The target is a bacterial type II toxin-antitoxin system toxin of the PemK/MazF family: MYNEIFWAYVNFTNRSDGKRRPVLVIRQTETNYVVYRITTKYDNKSDWIKNKYLKISDWKQAGLQRLYWIDTIRPYNLPIVSTSLNYIGRLSDHDLHELMLIITKQS

The starting binder is a 117-residue nanobody (VHH): QLQLVESGGGLVQAGGSLRLSCTASGSAFAMGWFRQGPGKEREFVASIIVSNGRTYYVDSVKGRFTISRDNAKNTLYLQMNSLKSEDTAVYYCAAWRVANGSLSVHWGKGTRVTVSS

Computed backbone of the complex, before any changes:
Amino acid sequence: MYNEIFWAYVNFTNRSDGKRRPVLVIRQTETNYVVYRITTKYDNKSDWIKNKYLKISDWKQAGLQRLYWIDTIRPYNLPIVSTSLNYIGRLSDHDLHELMLIITKQS
Amino acid sequence: QLQLVESGGGLVQAGGSLRLSCTASGSAFAMGWFRQGPGKEREFVASIIVSNGRTYYVDSVKGRFTISRDNAKNTLYLQMNSLKSEDTAVYYCAAWRVANGSLSVHWGKGTRVTVSS
């Protein structure tokens, strides 16, 4: 789970119209998935923000269709009862090691 | 609580060698070394993945430092050769654990390495 990437789908209404987005699930509590968001929105960020984003260099191996970044600024809680996870793939050993370093620098 | 106990630090002349050790009280997914020099932030030095032995190094120590682990003793080593004054730092053992799908980092108290010219 800590190296696994999913499509996350969260319902905000009585209708199933929430937006799907890729996430890295780093842990699960009794009530939440704890995730980092995965995004293509990198180029227009400040240098401080860019230092907290991890480039997924091996995005093809990870099962992604293009280059993405992991936003490690802070994790988010997604309620288990309202979140569907669809498996995409796993981080490469290289990308996982870089994630380990960036998370460690922040702790 | 995972405990990490470092040893092997000391005073050494430039060009010399030291071997650091770190004994862990429990299992880890990965182990490594960080260092903090005077007036500097703590920086990554080297790591090893426990399951497959894959190693990683910061560029400044490649070819001079070797990380290794004795699985039976749960002990991490850092062999430091061709030491330079810029290697002077407190060296910290780190362990990354996975429990309940959660990745966490644990730190030792550090061991001081001083490289004199």

The site centres on a helical stretch of the target, from Asp93 to Thr104, that mixes polar side chains such as His94 and His97 with nonpolar ones such as Leu99, Met100 and Ile103. The target also contributes strand residues, including Ile26, Arg27 and Tyr36, and loop residues such as Tyr2. Numbering is sequential along each chain and follows no antibody scheme.

Each candidate carries one substitution and is ranked against the parent sequence, the best design up to that point. All structures and outcomes here are computed predictions about the interface, with nothing measured.

## Candidate 1: position 52

The binder's Asn52 only grazes target Asp93. What comes of changing asparagine 52 to histidine?

Prediction: The candidate scores level with the parent sequence, so Asn52 stays. Histidine forms a hydrogen bond to target Asp93, but that bond may only repay the cost of pulling both groups away from water.

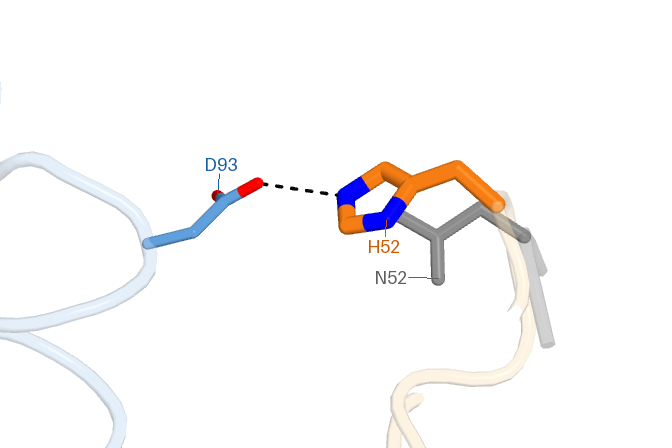
Asparagine 52 to histidine beside target Asp93, with the old side chain in gray, the new one in orange and the target in blue. Throughout, dashed lines are the polar contacts of just the one model drawn; the text counts only contacts that most of the models share.

## Candidate 2: position 102

Binder Ser102 rests against Arg27 on a target strand. How does changing serine 102 to tyrosine compare?

Prediction: It scores about the same and is set aside. Tyrosine also lies against target Arg27, and binder Asn52 gains a hydrogen bond to target Asp93. The large ring apparently offers little that serine lacks.

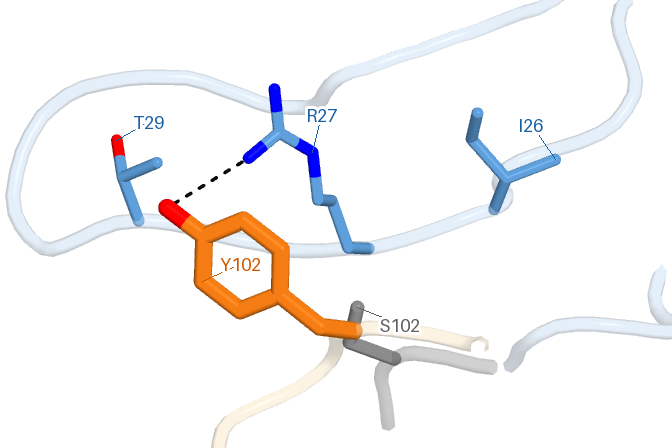
Serine 102 to tyrosine, with target Ile26, Arg27 and Thr29.

## Candidate 3: position 98

Binder Val98 contacts Tyr2 in a target loop. What is the effect of changing valine 98 to isoleucine?

Prediction: The two designs score alike, and valine remains. Isoleucine meets the same tyrosine, so its extra carbon seems to add little. Elsewhere, binder Val105 loses contact with target Thr104.

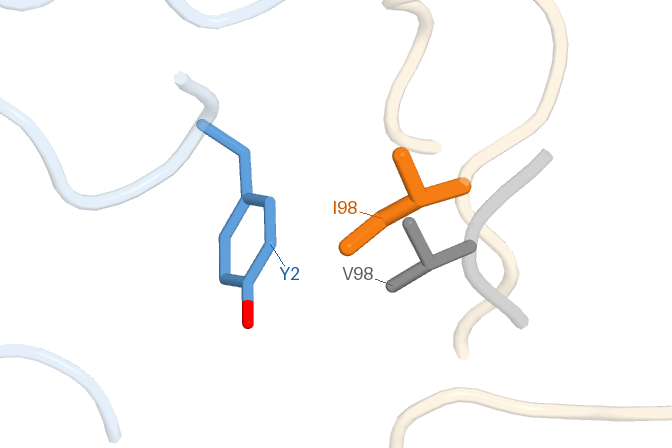
Valine 98 to isoleucine, with target Tyr2.

## Candidate 4: position 102

With binder Ser102 lying against target Arg27, what follows from changing serine 102 to threonine?

Prediction: This scores on a par with the parent sequence, which is retained. Threonine hardly reaches target Arg27, while binder Ala30 picks up target Met100. Together with the tyrosine result, this suggests that position 102 is tolerant.

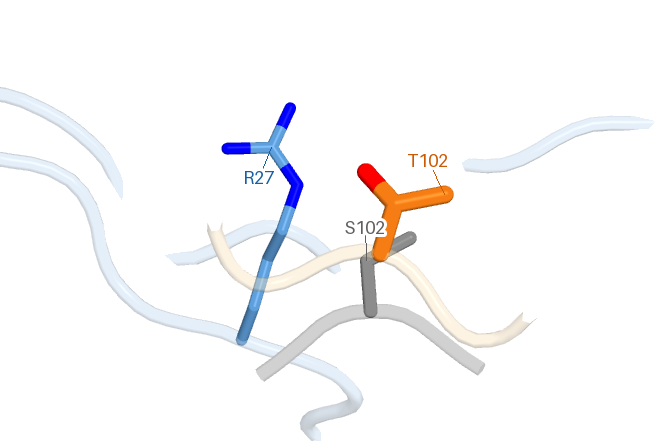
Serine 102 to threonine near target Arg27, with the old binder laid onto the new pose.

## Candidate 5: position 96

Binder Trp96 sits against target Met100 and hydrogen-bonds to target Thr104. How does the design fare on changing tryptophan 96 to aspartate?

Prediction: It scores far below the parent sequence and is dropped. No reliable pose emerges, so there are no new contacts to read. A short, charged side chain probably cannot replace an aromatic ring over nonpolar methionine.

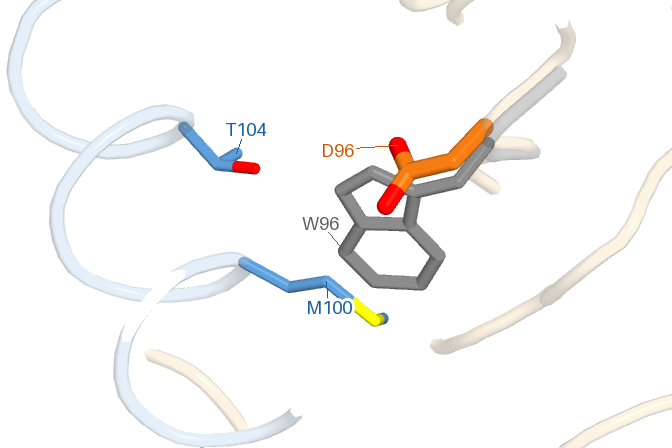
Tryptophan 96 to aspartate, laid onto the parent's pose, with target Met100 and Thr104.

## Candidate 6: position 105

Binder Val105 leans on Thr104 at the end of the target's helical stretch. What happens on changing valine 105 to arginine?

Prediction: The candidate scores far below the parent sequence, and valine stays. The binder can no longer be placed with confidence. A plausible reading is that this spot suits a compact side chain and cannot accommodate a long, charged one.

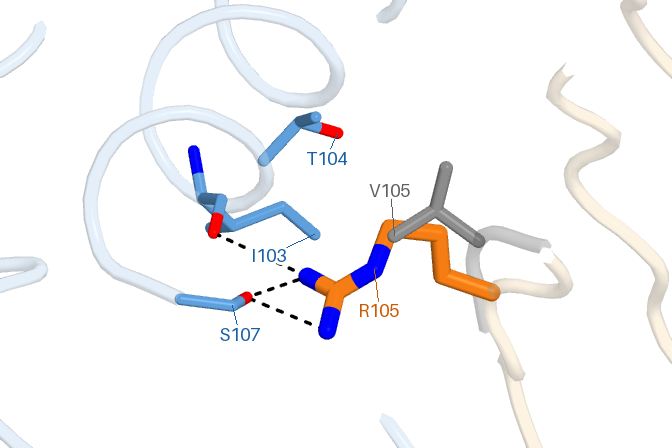
Valine 105 to arginine, with target Ile103, Thr104 and Ser107.

## Candidate 7: position 54

Binder Arg54 forms a salt bridge with target Asp93. Where does changing arginine 54 to asparagine leave the design?

Prediction: It scores roughly even with the parent sequence, which keeps arginine. Asparagine hydrogen-bonds to the same aspartate, suggesting that a neutral polar partner serves as well here as a charged one.

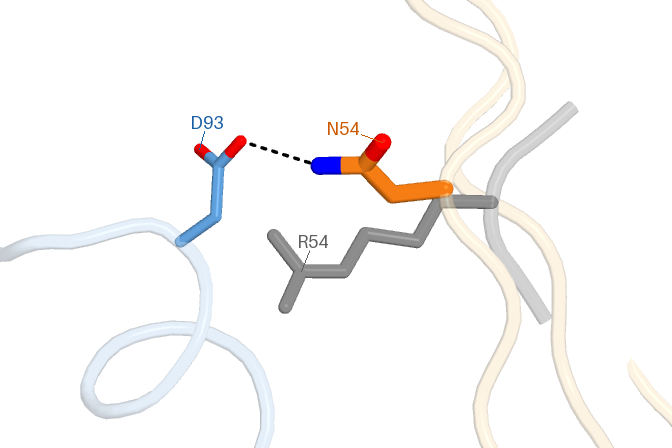
Arginine 54 to asparagine, with target Asp93.

## Candidate 8: position 96

Binder Trp96 offers a ring to target Met100 and a hydrogen bond to target Thr104. What results from changing tryptophan 96 to phenylalanine?

Prediction: This candidate scores above the parent sequence and replaces it. Phenylalanine gives up the hydrogen bond but touches both residues. The binder's Ala30, Phe34 and Ile49 also gain contact with the target's Met100, Leu101 and Asp93, respectively. The smaller ring may let the binder settle more snugly on the helix while keeping the contact nonpolar.

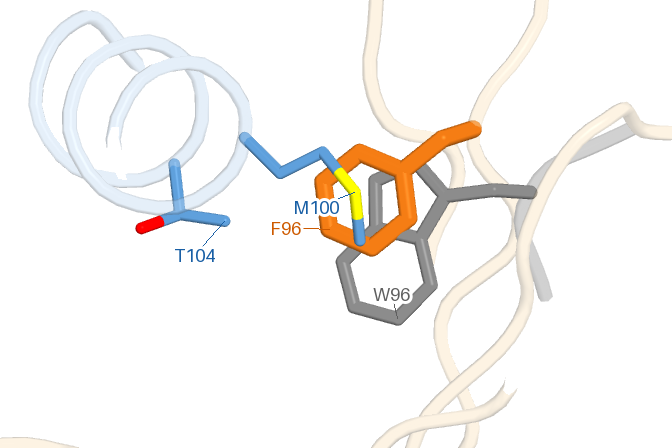
Tryptophan 96 to phenylalanine, with target Met100 and Thr104.

## Candidate 9: position 103

In the new parent sequence, binder Leu103 nestles among target Ile26, Tyr36, Leu99 and Ile103, and its backbone hydrogen-bonds to that tyrosine. What does changing leucine 103 to isoleucine do?

Prediction: The variant scores below the parent sequence and is not kept. The new side chain touches only target Tyr2 and Ile103, and the hydrogen bond is gone. Other contacts rearrange, including a new backbone bond between binder Asn100 and target Gln28. Isoleucine branches nearer the backbone, which likely fits this pocket poorly.

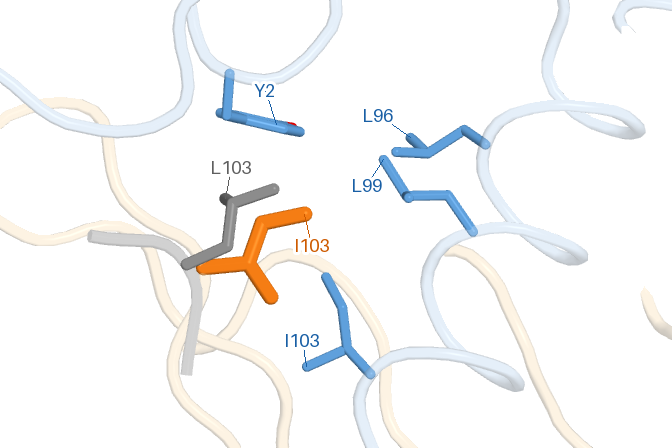
Leucine 103 to isoleucine, with target Tyr2, Leu96, Leu99 and Ile103 and the old binder laid onto the new pose.

## Candidate 10: position 29

Binder Phe29 lies against target Tyr2 and Met100. How does changing phenylalanine 29 to tryptophan turn out?

Prediction: It scores much like the parent sequence, so phenylalanine stays. Tryptophan keeps both partners and adds target Leu96. Binder Phe44 and Ser47 now reach target Met100, while binder Ala30 leaves it. The packing seems to be redistributed without net benefit.

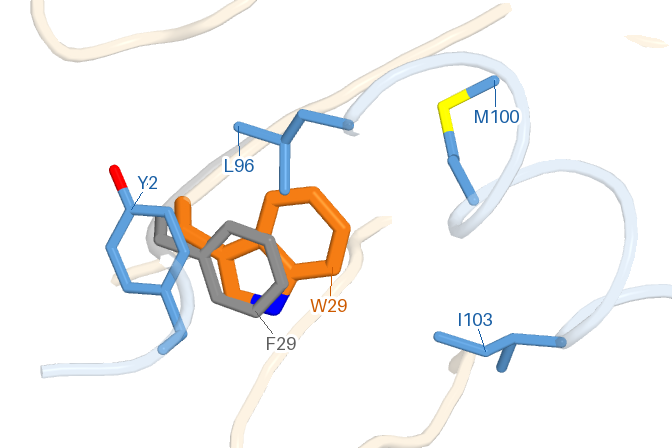
Phenylalanine 29 to tryptophan, with target Tyr2, Leu96, Met100 and Ile103.

## Candidate 11: position 104

Binder Ser104 makes only glancing contact with target Ile103. What comes of changing serine 104 to leucine?

Prediction: Leucine scores below serine and is discarded. It too merely brushes target Ile103, so the contacts do not explain the drop.

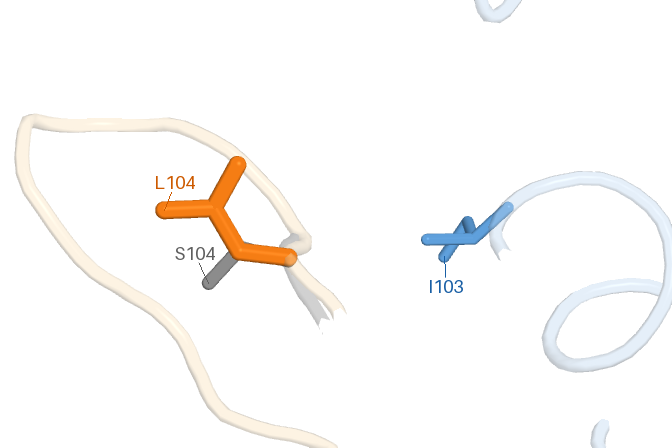
Serine 104 to leucine, with target Ile103.

## Candidate 12: position 52

Binder Asn52 is still at the edge of contact with target Asp93. How does changing asparagine 52 to serine compare?

Prediction: It scores above the parent sequence, and Ser52 is carried forward with Phe96. Serine hydrogen-bonds to target Asp93, and binder Ile49 gains target Leu96. Histidine also made such a bond without benefit, so serine's small size may be what matters, allowing closer packing nearby.

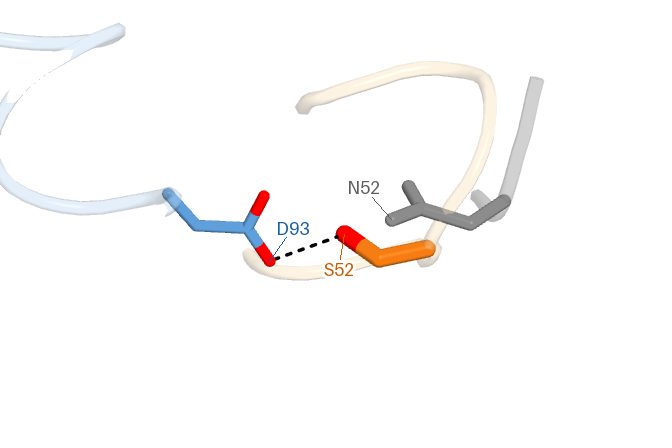
Asparagine 52 to serine, with target Asp93.

## Candidate 13: position 56

Binder Tyr56 spans target Asp93, His94 and His97, hydrogen-bonding to the backbone of the first two. What is the effect of changing tyrosine 56 to serine?

Prediction: The design scores far below the parent sequence, so tyrosine stays. Serine retains only the contact with target His97, and binder Ile49 loses target Asp93. Both side chains carry a hydroxyl, but the ring probably supplies the packing surface and the reach to the target's backbone.

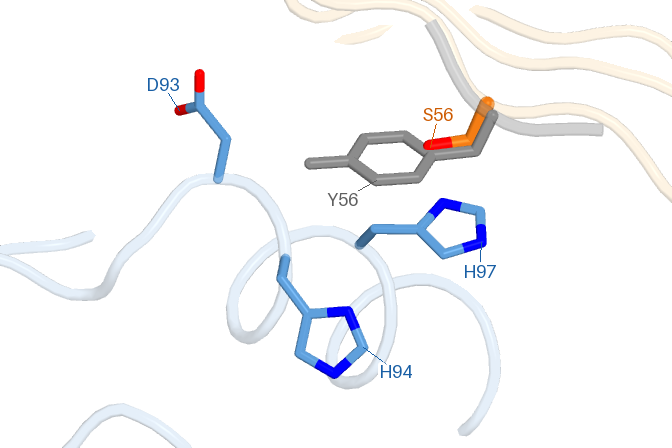
Tyrosine 56 to serine, with target Asp93, His94 and His97.

## Candidate 14: position 105

Binder Val105 now contacts target Ile103 and Thr104. What follows from changing valine 105 to threonine?

Prediction: Threonine scores above valine and joins Ser52 and Phe96 in the parent sequence. It both touches and hydrogen-bonds to target Thr104. Among other shifts, binder Phe96 trades target Thr104 for Leu99 and Ile103, and binder Ile49 gains target His97. Threonine likely suits the spot by keeping valine's compact shape while offering a hydroxyl to a polar neighbour.

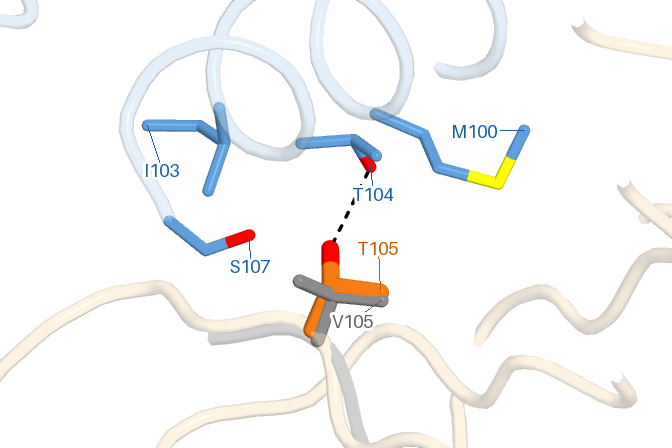
Valine 105 to threonine, with target Met100, Ile103, Thr104 and Ser107.

## Candidate 15: position 103

Binder Leu103 still sits among target Ile26, Tyr36, Leu99 and Ile103, with its backbone bonded to the tyrosine. In this updated parent sequence, what does changing leucine 103 to isoleucine do?

Prediction: It scores far below the parent sequence, and leucine is retained. Isoleucine stays in the pocket but loses target Leu99 and the hydrogen bond. Binder Phe96 also loses target Leu99, and binder Ile49 loses target Leu96 and His97, despite new binder contacts at target Met100. Branching beside the backbone again seems to disturb the fit.

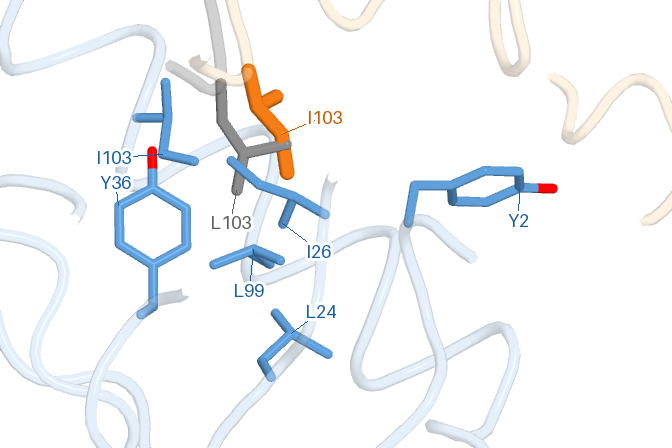
Leucine 103 to isoleucine, with target residues including Ile26, Tyr36, Leu99 and Ile103.

## Candidate 16: position 50

Binder Val50 has no consistent contact with the target. What happens on changing valine 50 to isoleucine?

Prediction: The candidate scores level with the parent sequence and is not adopted. Isoleucine finds no lasting partner either, which probably explains the lack of effect.

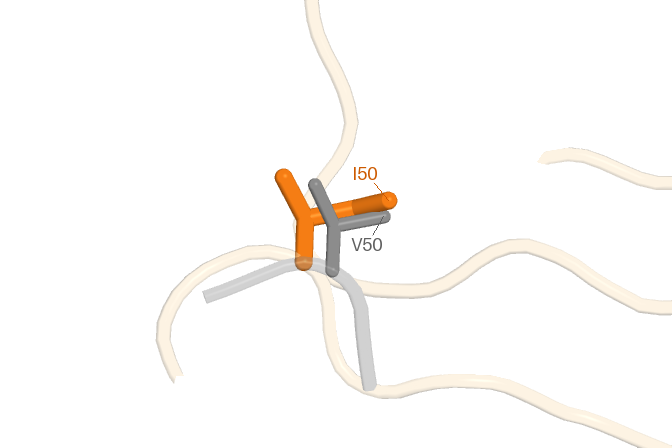
Valine 50 to isoleucine, with no target residue near enough to draw.

## Candidate 17: position 49

Binder Ile49 lies across target Asp93, Leu96 and His97. How does the design fare on changing isoleucine 49 to serine?

Prediction: It scores far below the parent sequence, so isoleucine stays. Serine scarcely reaches target His97, and the pose shifts, with binder Phe29, Phe34 and Phe44 losing target Tyr2, Leu101 and His97, respectively, as other contacts form. Isoleucine's nonpolar bulk appears to help seat the binder on the helix.

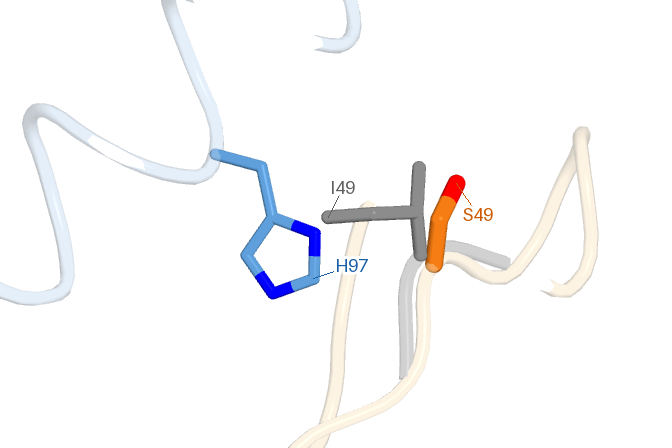
Isoleucine 49 to serine near target His97, with the old binder laid onto the new pose.

## Candidate 18: position 96

Binder Phe96 covers target Leu99, Met100 and Ile103. What results from changing phenylalanine 96 to arginine?

Prediction: Arginine scores far below phenylalanine and is rejected. The modelled complex is too uncertain to assign contacts. Since aspartate fares similarly, this nonpolar patch probably disfavors a charge of either sign.

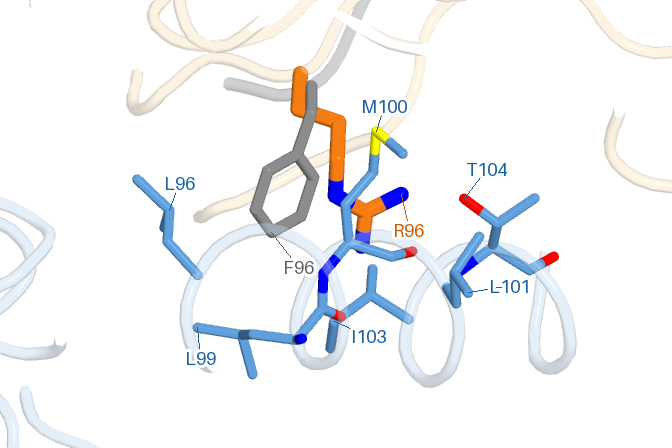
Phenylalanine 96 to arginine, laid onto the parent's pose, with target residues including Leu99, Met100 and Ile103.

## Candidate 19: position 103

Binder Leu103 occupies the pocket of target Ile26, Tyr36, Leu99 and Ile103, with a backbone hydrogen bond to the tyrosine. How does changing leucine 103 to phenylalanine compare?

Prediction: The two score about equally, and leucine remains. Phenylalanine preserves all these interactions and adds target Leu24. Like leucine, it is unbranched at its first side-chain carbon, which suggests that shape near the backbone matters more here than size.

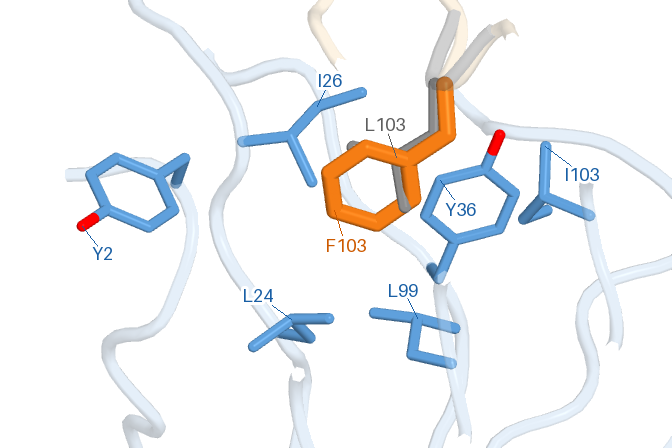
Leucine 103 to phenylalanine, with target residues including Leu24, Ile26, Tyr36, Leu99 and Ile103.

## What the target favors

The best design combines tryptophan 96 to phenylalanine, asparagine 52 to serine and valine 105 to threonine. It scores far above the start, and its interface is predicted with confidence.

Its sequence is: QLQLVESGGGLVQAGGSLRLSCTASGSAFAMGWFRQGPGKEREFVASIIVSSGRTYYVDSVKGRFTISRDNAKNTLYLQMNSLKSEDTAVYYCAAFRVANGSLSTHWGKGTRVTVSS

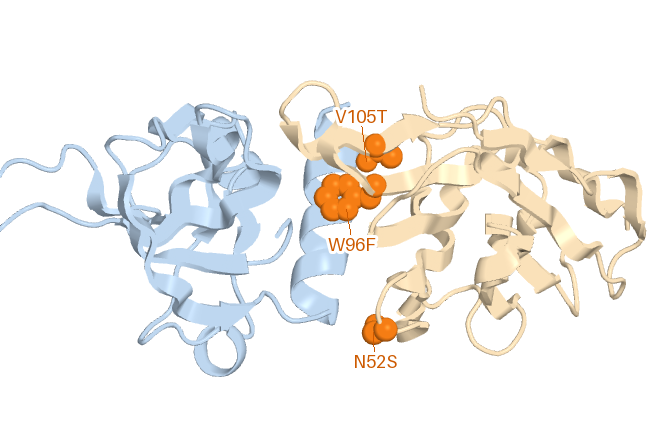
The whole final complex, with the target in pale blue, the binder in pale orange and the side chains that differ from the start as orange spheres.

The predictions favor an interface carried by binder positions 49, 56, 96 and 103. Nonpolar bulk at 49 and tyrosine at 56 cover the target's helix from Asp93 to His97. An aromatic ring at 96, preferably phenylalanine, meets the nonpolar patch around target Met100. Leucine or phenylalanine at 103 fills the pocket between helix and strands while keeping the backbone bond to target Tyr36. Binder Phe34, Phe44, Ser47 and Trp107 also contact the helix, but no candidate tests them.

At the two ends of the helix, the predictions favor small hydroxyl-bearing side chains: binder Ser52 for target Asp93 and binder Thr105 for target Thr104. Binder positions 29, 50, 54, 98 and 102 tolerate the substitutions tried, and an added contact alone does not ensure a gain. The changes to avoid in the binder are a charge at 96, arginine at 105, shrinking 49 or 56 to serine, isoleucine at 103 and leucine at 104.